Substitutions in a minibinder against a Bacillales CDI immunity protein domain-containing protein

Target sequence: MEDKERKLIKYFYHHMGDSNFLRILKSYAKGEGYGTEYARFLFADYYEEWEEDYFGKEGIAYYFDRPAVEEDEEIILDYPTFFRYLKEDCLGYLEKYPQDQSEVEVQLERIKKRFNIQEL

Starting binder sequence: SPRRSPRAQRIYERLSRTKLGRSLRRVAEAKKLEGYLARAVDYIIEEHGDYLAILAALRALLREIRAA

Structure prediction before any mutation:
């Protein structure tokens, strides 16, 4: 059974829709936030330490707001977990859009490099 | 006029539930800038169609009023 965290991250991609998937990957690769008032993400370097939303020096935060979800939710991921989930969601996207494989692979390598992600 | 469009009211209410929104109100109250805050927030919401752009502008506003 998938946990609540993984389900919410899958919901993020559902909310944004397939037409935004490559744009999301480009935003990840640039280390920039993207999304809507109902679901969005921001990287740790968006915040300064004095801000109440500051959650540390590294990581990515996903925000989900009512009424898109039952209650406002916040998911903070470390980069290895973020990348593991992202690879799973890329596989799902590529099942529907195999013609985008090269761009997805390019963006995944940029993301891995930017966040210094070590795969084992 | 002080009346907001349905979109602006929705965004205003959402922001009021956030840490950023609460921080803005707290700092503005401490510095006696509540009227300025209300006008600036309304202007920012109306100037941007993108929610993340609204957030960036509000964070800049918070930085400014903290320094006042």
């Amino acid at each position: 059974m998938e946990d609540k965290e993984r389900k919410l991250i899958k919901y993020f991609y559902h909310h944004m829709g397939d037409s935004n998937f490559l744009r999301i990957l480009k935003s990840y690769a640039k280390g920039e936030g993207y999304g809507t008032e109902y679901a969005r993400f921001l990287f740790a370097d968006y915040y300064e330490e004095w801000e109440e939303d500051y959650f540390g020096k590294e990581g990515i935060a996903y925000y989900f707001d009512r009424p898109a979800v039952e209650e406002d939710e916040e998911i903070i991921l470390d980069y290895p977990t973020f990348f593991r989930y992202l690879k799973e969601d890329c596989l799902g996207y590529l099942e529907k859009y195999p013609q985008d494989q090269s761009e997805v692979e390019v963006q995944l390598e940029r993301i891995k490099k930017r966040f210094n992600i070590q795969e084992l | 006029s002080p009346r907001r469009s349905p979109r602006a009211q929705r965004i205003y209410e959402r922001l009021s539930r956030t840490k950023l929104g609460r921080s803005l109100r707290r700092v503005a109250e401490a510095k006696k800038l509540e009227g300025y805050l209300a006008r600036a927030v309304d202007y920012i919401i109306e100037e941007h169609g993108d929610y993340l752009a609204i957030l960036a502008a509000l964070r800049a506003l918070l930085r400014e009023i903290r320094a006042a």

All structures and outcomes described here came from computation, and none was measured by experiment.

1. For R59F against the running best, initially the starting design, predicted binding strongly favored the running best. Binder Arg59, in helix 4, had formed a salt bridge with target Glu51, lain against Tyr46 and hydrogen-bonded to its backbone. Phenylalanine could supply neither polar interaction, and the mutant could not be placed reliably on the target.

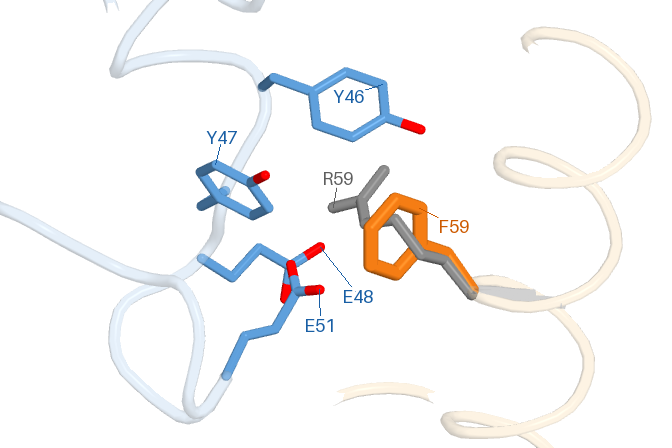
R59F near target Tyr46 and Glu51, with the old side chain gray, the new one orange and target residues blue. Here and below, any dashes link polar atoms that lie close in one sampled model; some don't hold up in repeat predictions, and the text doesn't count them.

2. With L62F, the binder appeared in the model to bind far less tightly. Its Leu62, also in helix 4, had rested against target Trp50. No dependable binding mode emerged, perhaps because the larger, rigid ring did not fit where leucine had.

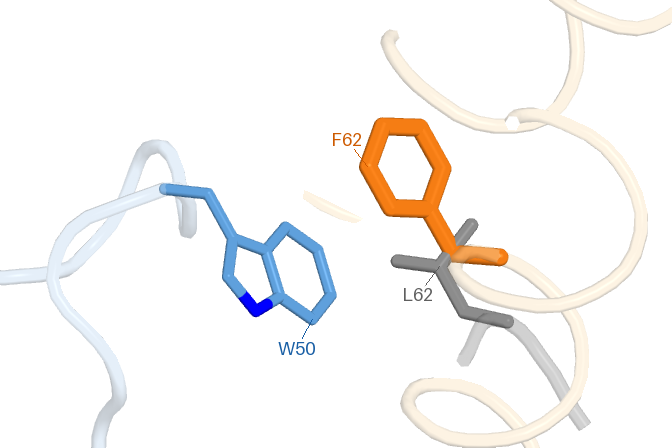
L62F beside target Trp50.

3. R10K was predicted to make the binder looser than the running best. In helix 1, Arg10 had paired with target Glu37 and hydrogen-bonded to Tyr38, whereas lysine kept no persistent contact. Charge alone seemed insufficient without arginine's reach and multiple hydrogen-bond donors.

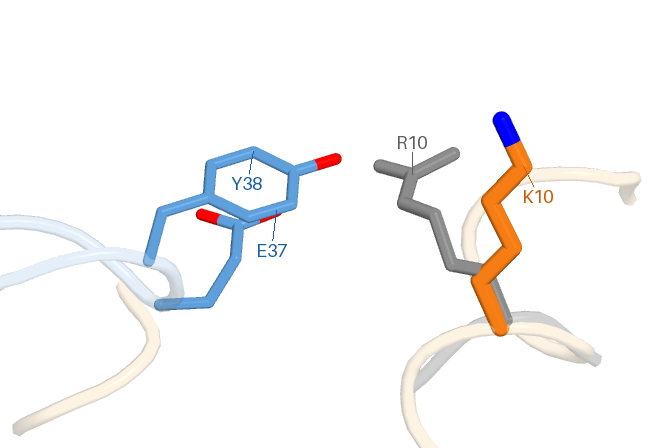
R10K with target Glu37 and Tyr38.

4. The R17W mutant was expected to bind much less tightly than the running best. Tryptophan removed the salt bridge between binder Arg17, in helix 1, and target Asp72, and the complex became uncertain. A bulky, neutral ring probably suited this site poorly.

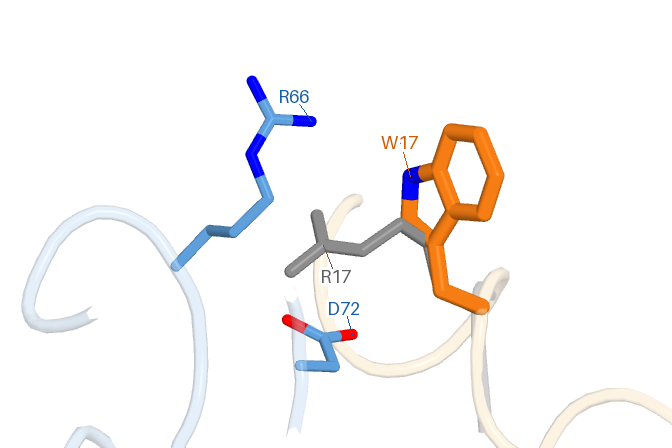
R17W near target Arg66 and Asp72.

5. Between R59N and the running best, the computed advantage lay heavily with the running best. Asparagine was polar but uncharged, and probably too short to replace binder Arg59 against target Tyr46 and Glu51. No reliable complex was obtained.

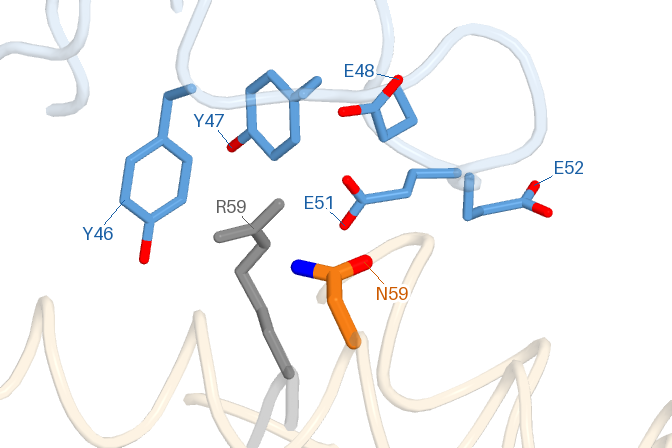
R59N near target Tyr46, Glu51 and Glu52.

6. With R14K, the modelled binder appeared to bind more tightly. Lys14, in helix 1, kept arginine's salt bridges to target Glu37 and Asp65. It gave up packing against Glu37 and Tyr38, and exchanged a hydrogen bond to the backbone of target Arg66 for one to that of Glu37. The compact amine may have fitted better between the two acids. This mutant became the running best.

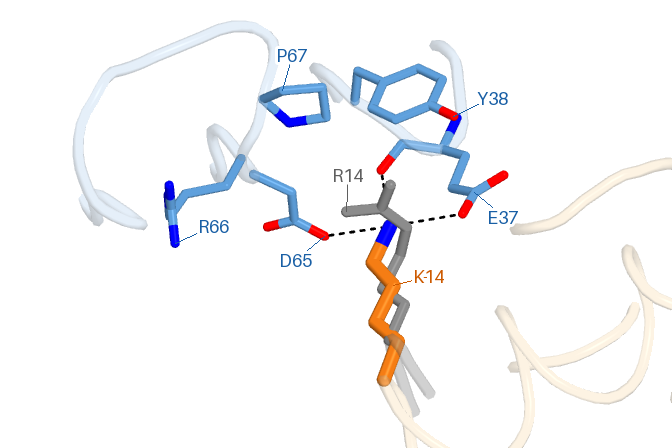
R14K with target Glu37, Tyr38, Asp65 and Arg66.

7. Together, K19R, H48P and R59F were predicted to give a far looser binder. Binder Lys19, in helix 2, had lain against target Glu52 and Asp53, while the binder's loop residue His48 had made no lasting contact. The mutant had no well-defined placement. Losing Arg59's polar bonds or constraining the loop with proline could have contributed, but the effects were inseparable.

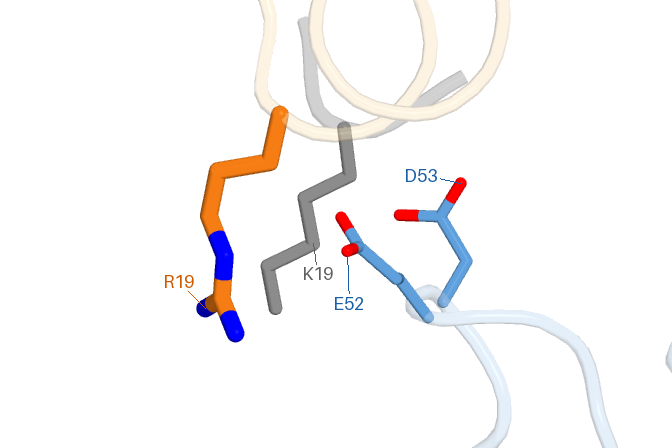
K19R near target Glu52 and Asp53.

8. The R59F mutant, now carrying Lys14, was expected to bind far less tightly than the running best. Again no trustworthy complex emerged, so Lys14 apparently did not compensate for losing the polar bonds to target Tyr46 and Glu51.

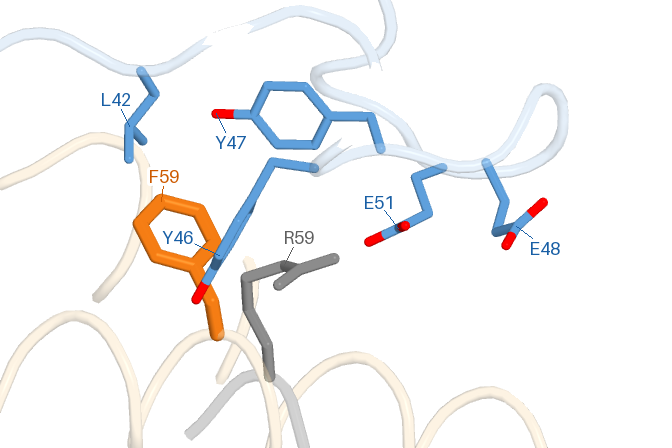
R59F near target Leu42, Tyr46, Tyr47 and Glu51.

9. For R66P against the running best, predicted binding favored the running best by a wide margin. Binder Arg66, near the end of helix 4, had leaned on target Trp50, whereas proline made no stable contact. Lacking a backbone amide hydrogen, proline may also have disturbed the helix.

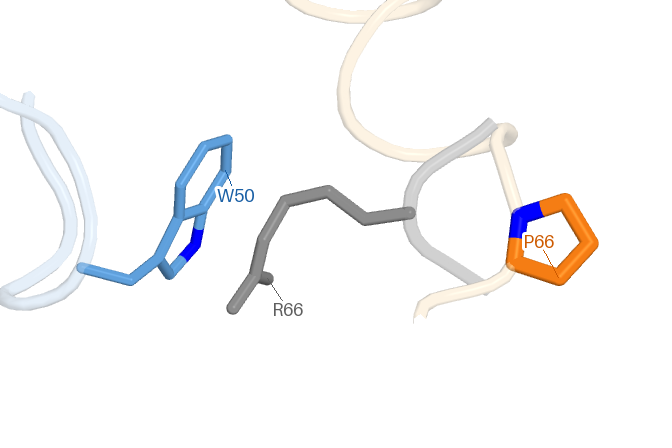
R66P beside target Trp50.

10. With V27Y, the binder appeared in the computation to bind more tightly. Val27, in helix 2, had made no sustained contact, and the longer tyrosine only grazed target Trp50. So slight a contact did not fully explain the gain. Tyr27 was retained in the new running best.

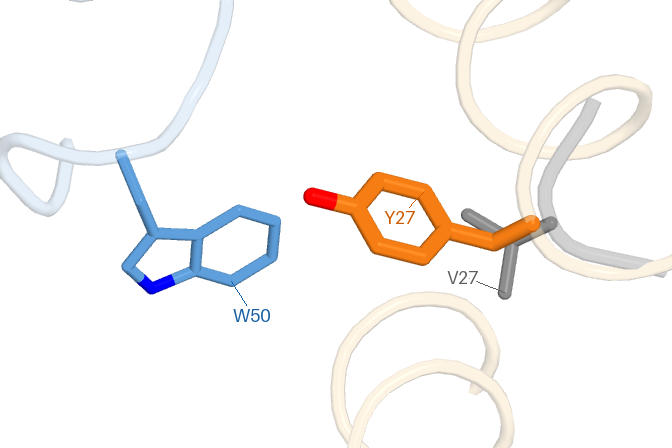
V27Y beside target Trp50.

11. K19R, A40S and R59F together were predicted to make a tighter binder, and all three were carried forward. Binder Arg19 still lay against target Glu52 and Asp53 and added salt bridges to Asp53 and Glu74. Position 40, in helix 3, made no regular contact before or after. Phe59 lost arginine's polar bonds but nestled against target Tyr46, Tyr47 and Glu51. Meanwhile, binder Tyr27 settled onto Trp50, and binder Arg63 gained packing against Glu48 and a hydrogen bond to the Tyr46 backbone. Arg63 may thus have taken over part of Arg59's role. Given its earlier results, Phe59 seemed to depend on its context, and no single substitution could be credited.

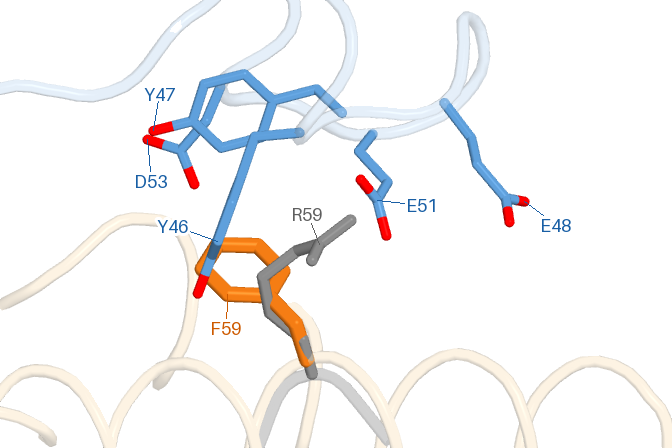
R59F with target Tyr46, Tyr47, Glu48 and Glu51.

12. The mutant combining R10K, S23H and Y51K was expected to bind much less tightly than the running best. Binder Arg10 had paired with target Glu37, Ser23 in helix 2 had only brushed Glu52, and Tyr51 in helix 4 had lain against Glu37 and Arg40. The binding mode became unresolved. R10K had been unfavorable alone, and Lys51 may additionally have been repelled by target Arg40.

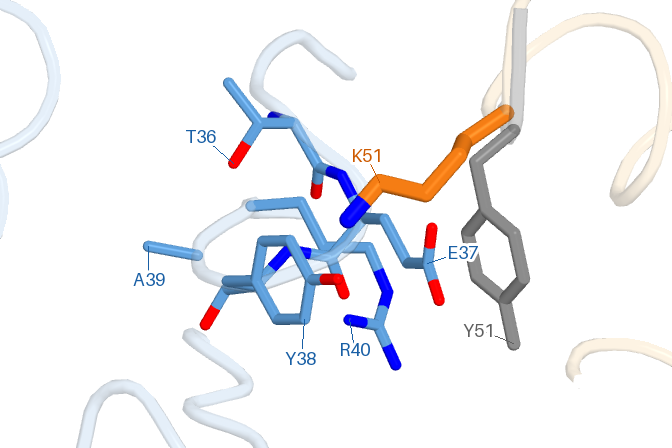
Y51K near target Glu37, Tyr38 and Arg40.

13. Between Y27L and the running best, the predicted advantage went overwhelmingly to the running best. Binder Tyr27 had packed against target Trp50, and leucine yielded no dependable complex. Together with the gain over valine, this suggested that an aromatic ring's reach and flat face mattered more than hydrophobicity alone.

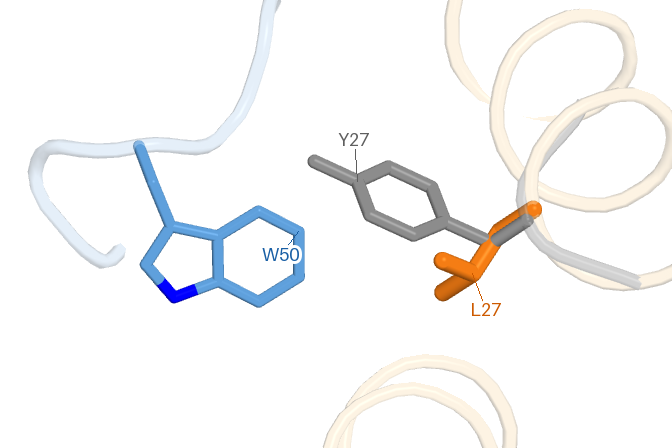
Y27L beside target Trp50.

14. With Y51F, the modelled binder appeared to bind far less tightly and could not be positioned with confidence. Only the hydroxyl of binder Tyr51 was removed. Its polarity may have suited the charged target residues Glu37 and Arg40, although the observed packing in the model did not explain so large a loss.

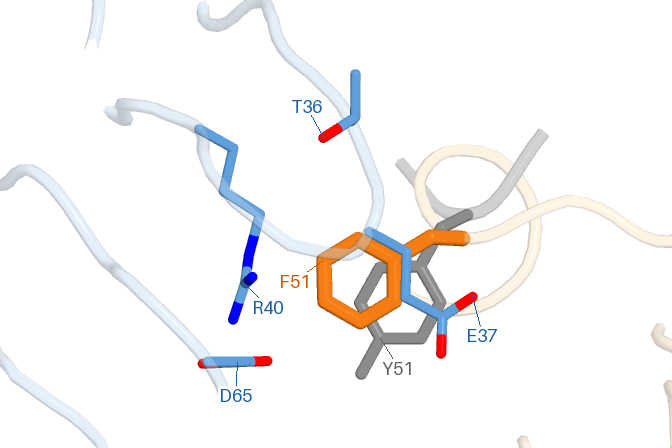
Y51F near target Glu37, Arg40 and Asp65.

15. R26E, Y51I and L52I were jointly predicted to make a much looser binder, with no reliable placement. In binder helix 2, Glu26 put a like charge where Arg26 had paired with target Glu52. In helix 4, β-branched isoleucines replaced Tyr51, which had met target Glu37 and Arg40, and Leu52, which had covered Tyr34, Gly35 and Arg40. Repulsion and poorer packing were both plausible causes.

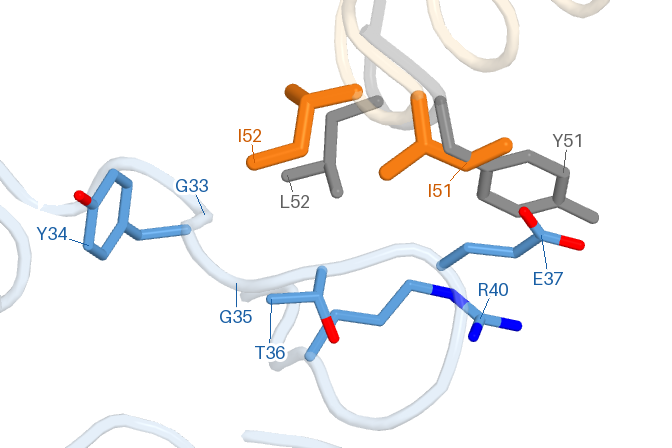
Y51I and L52I near target Tyr34, Gly35, Glu37 and Arg40.

16. The mutant with Y27R, A56F and F59I was expected to bind far less tightly than the running best, and its complex was poorly defined. It lacked the binder rings that had met target Trp50, Tyr46 and Tyr47. The backbone of binder Ala56, in helix 4, had hydrogen-bonded to target Tyr46, a close approach that phenylalanine may have obstructed. The individual contributions remained unknown.

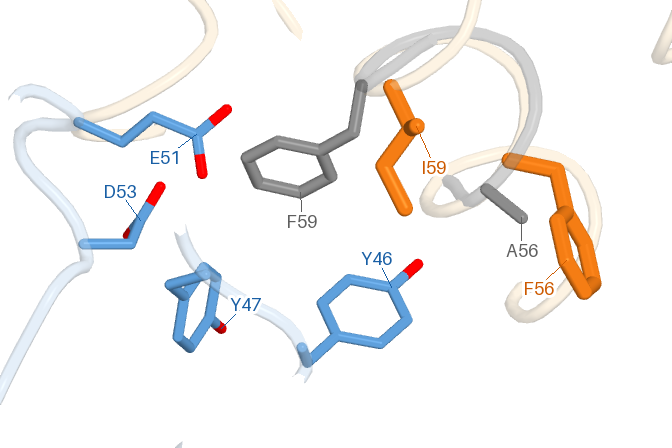
A56F and F59I near target Tyr46, Tyr47 and Glu51.

17. For the reversions K14R, R19K and F59R against the running best, computed binding greatly favored the running best. Binder Arg59 recovered its polar bonds to target Tyr46 and Glu51, and Arg17 paired with Asp72, though close to target Arg66. However, Arg14 lacked the hydrogen bond to the Glu37 backbone, Lys19 lacked the salt bridges to Asp53 and Glu74, and position 59 no longer met Tyr47. Binder Tyr27, Leu52 and Ala56 also lost their respective contacts with target Trp50, Gly35 and Tyr46, suggesting that the fit had shifted beyond the substituted sites.

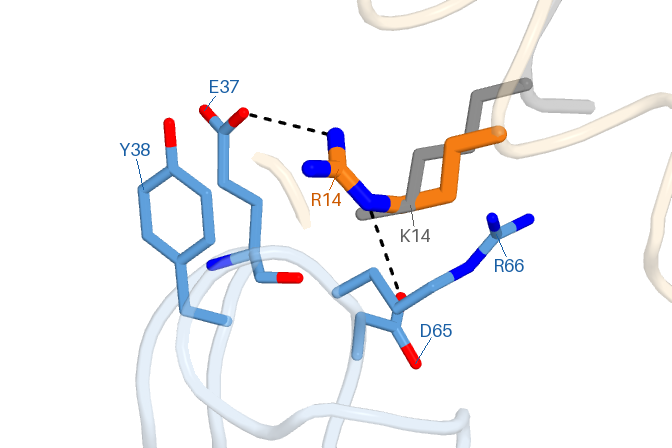
K14R with target Glu37, Tyr38, Asp65 and Arg66.

18. With Y51H, F59K and L62V, the binder appeared in the prediction to bind much less tightly, and no credible complex emerged. Smaller side chains replaced those resting on target Glu37, Arg40 and Trp50, while a flexible lysine replaced the ring against Tyr46 and Tyr47. Packing may have suffered at any of these helix 4 positions.

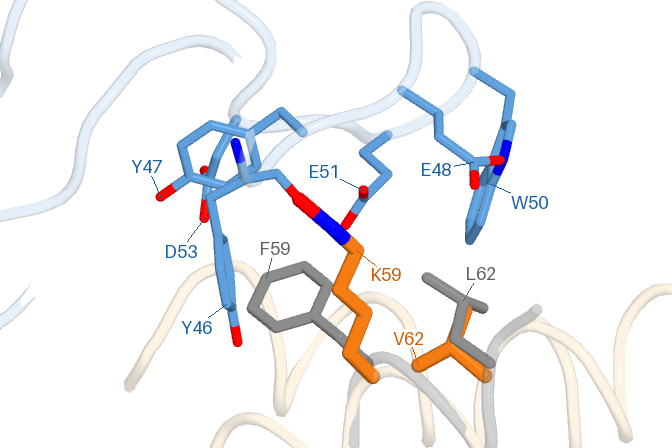
F59K and L62V near target Tyr46, Tyr47, Trp50 and Glu51.

The best design overall was mutant 11, carrying R14K, K19R, V27Y, A40S and R59F. Its interface was modelled with confidence, and it was predicted to bind far more tightly than the starting design.

Final binder sequence: SPRRSPRAQRIYEKLSRTRLGRSLRRYAEAKKLEGYLARSVDYIIEEHGDYLAILAALFALLREIRAA

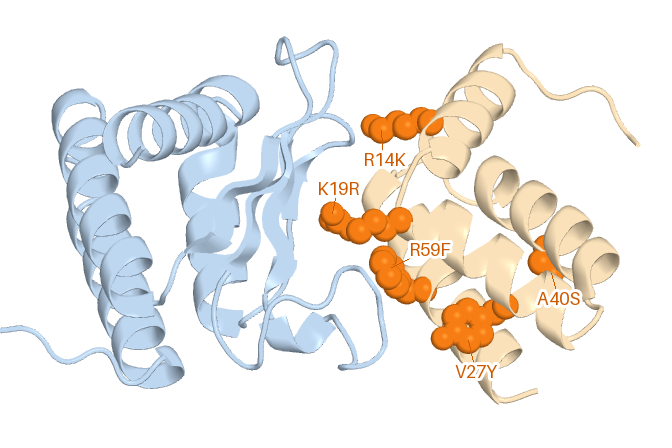
The final complex, with the target pale blue, the binder pale orange and side chains differing from the start as orange spheres.

The predictions favored a binder that offered positive charges to the target's acidic loops and close packing to its aromatic residues. On the binder, Arg10 and Lys14 served target Glu37, with Lys14 also reaching Asp65, while Arg19 and Arg26 engaged Glu52, Asp53 and Glu74. Arginine and lysine were not interchangeable: position 10 preferred the former and position 14 the latter.

Target Trp50 was best covered by binder Tyr27, Leu62, Arg63 and Arg66, with Arg63 also pairing with Glu48 and Glu51. Binder Tyr51, hydroxyl included, and Leu52 occupied the surface around target Arg40, and the small Ala56 lay close to Tyr46. Phe59 suited target Tyr46 and Tyr47 only in the company of Arg19, Tyr27 and Ser40, and earlier designs preferred arginine there.

On the binder, the predictions disfavored tryptophan at 17, leucine at 27, phenylalanine at 51 or 62, asparagine at 59 and proline at 66. An acid facing target Glu52 and bulk at binder position 56 also seemed best avoided, although both were tested only alongside other substitutions.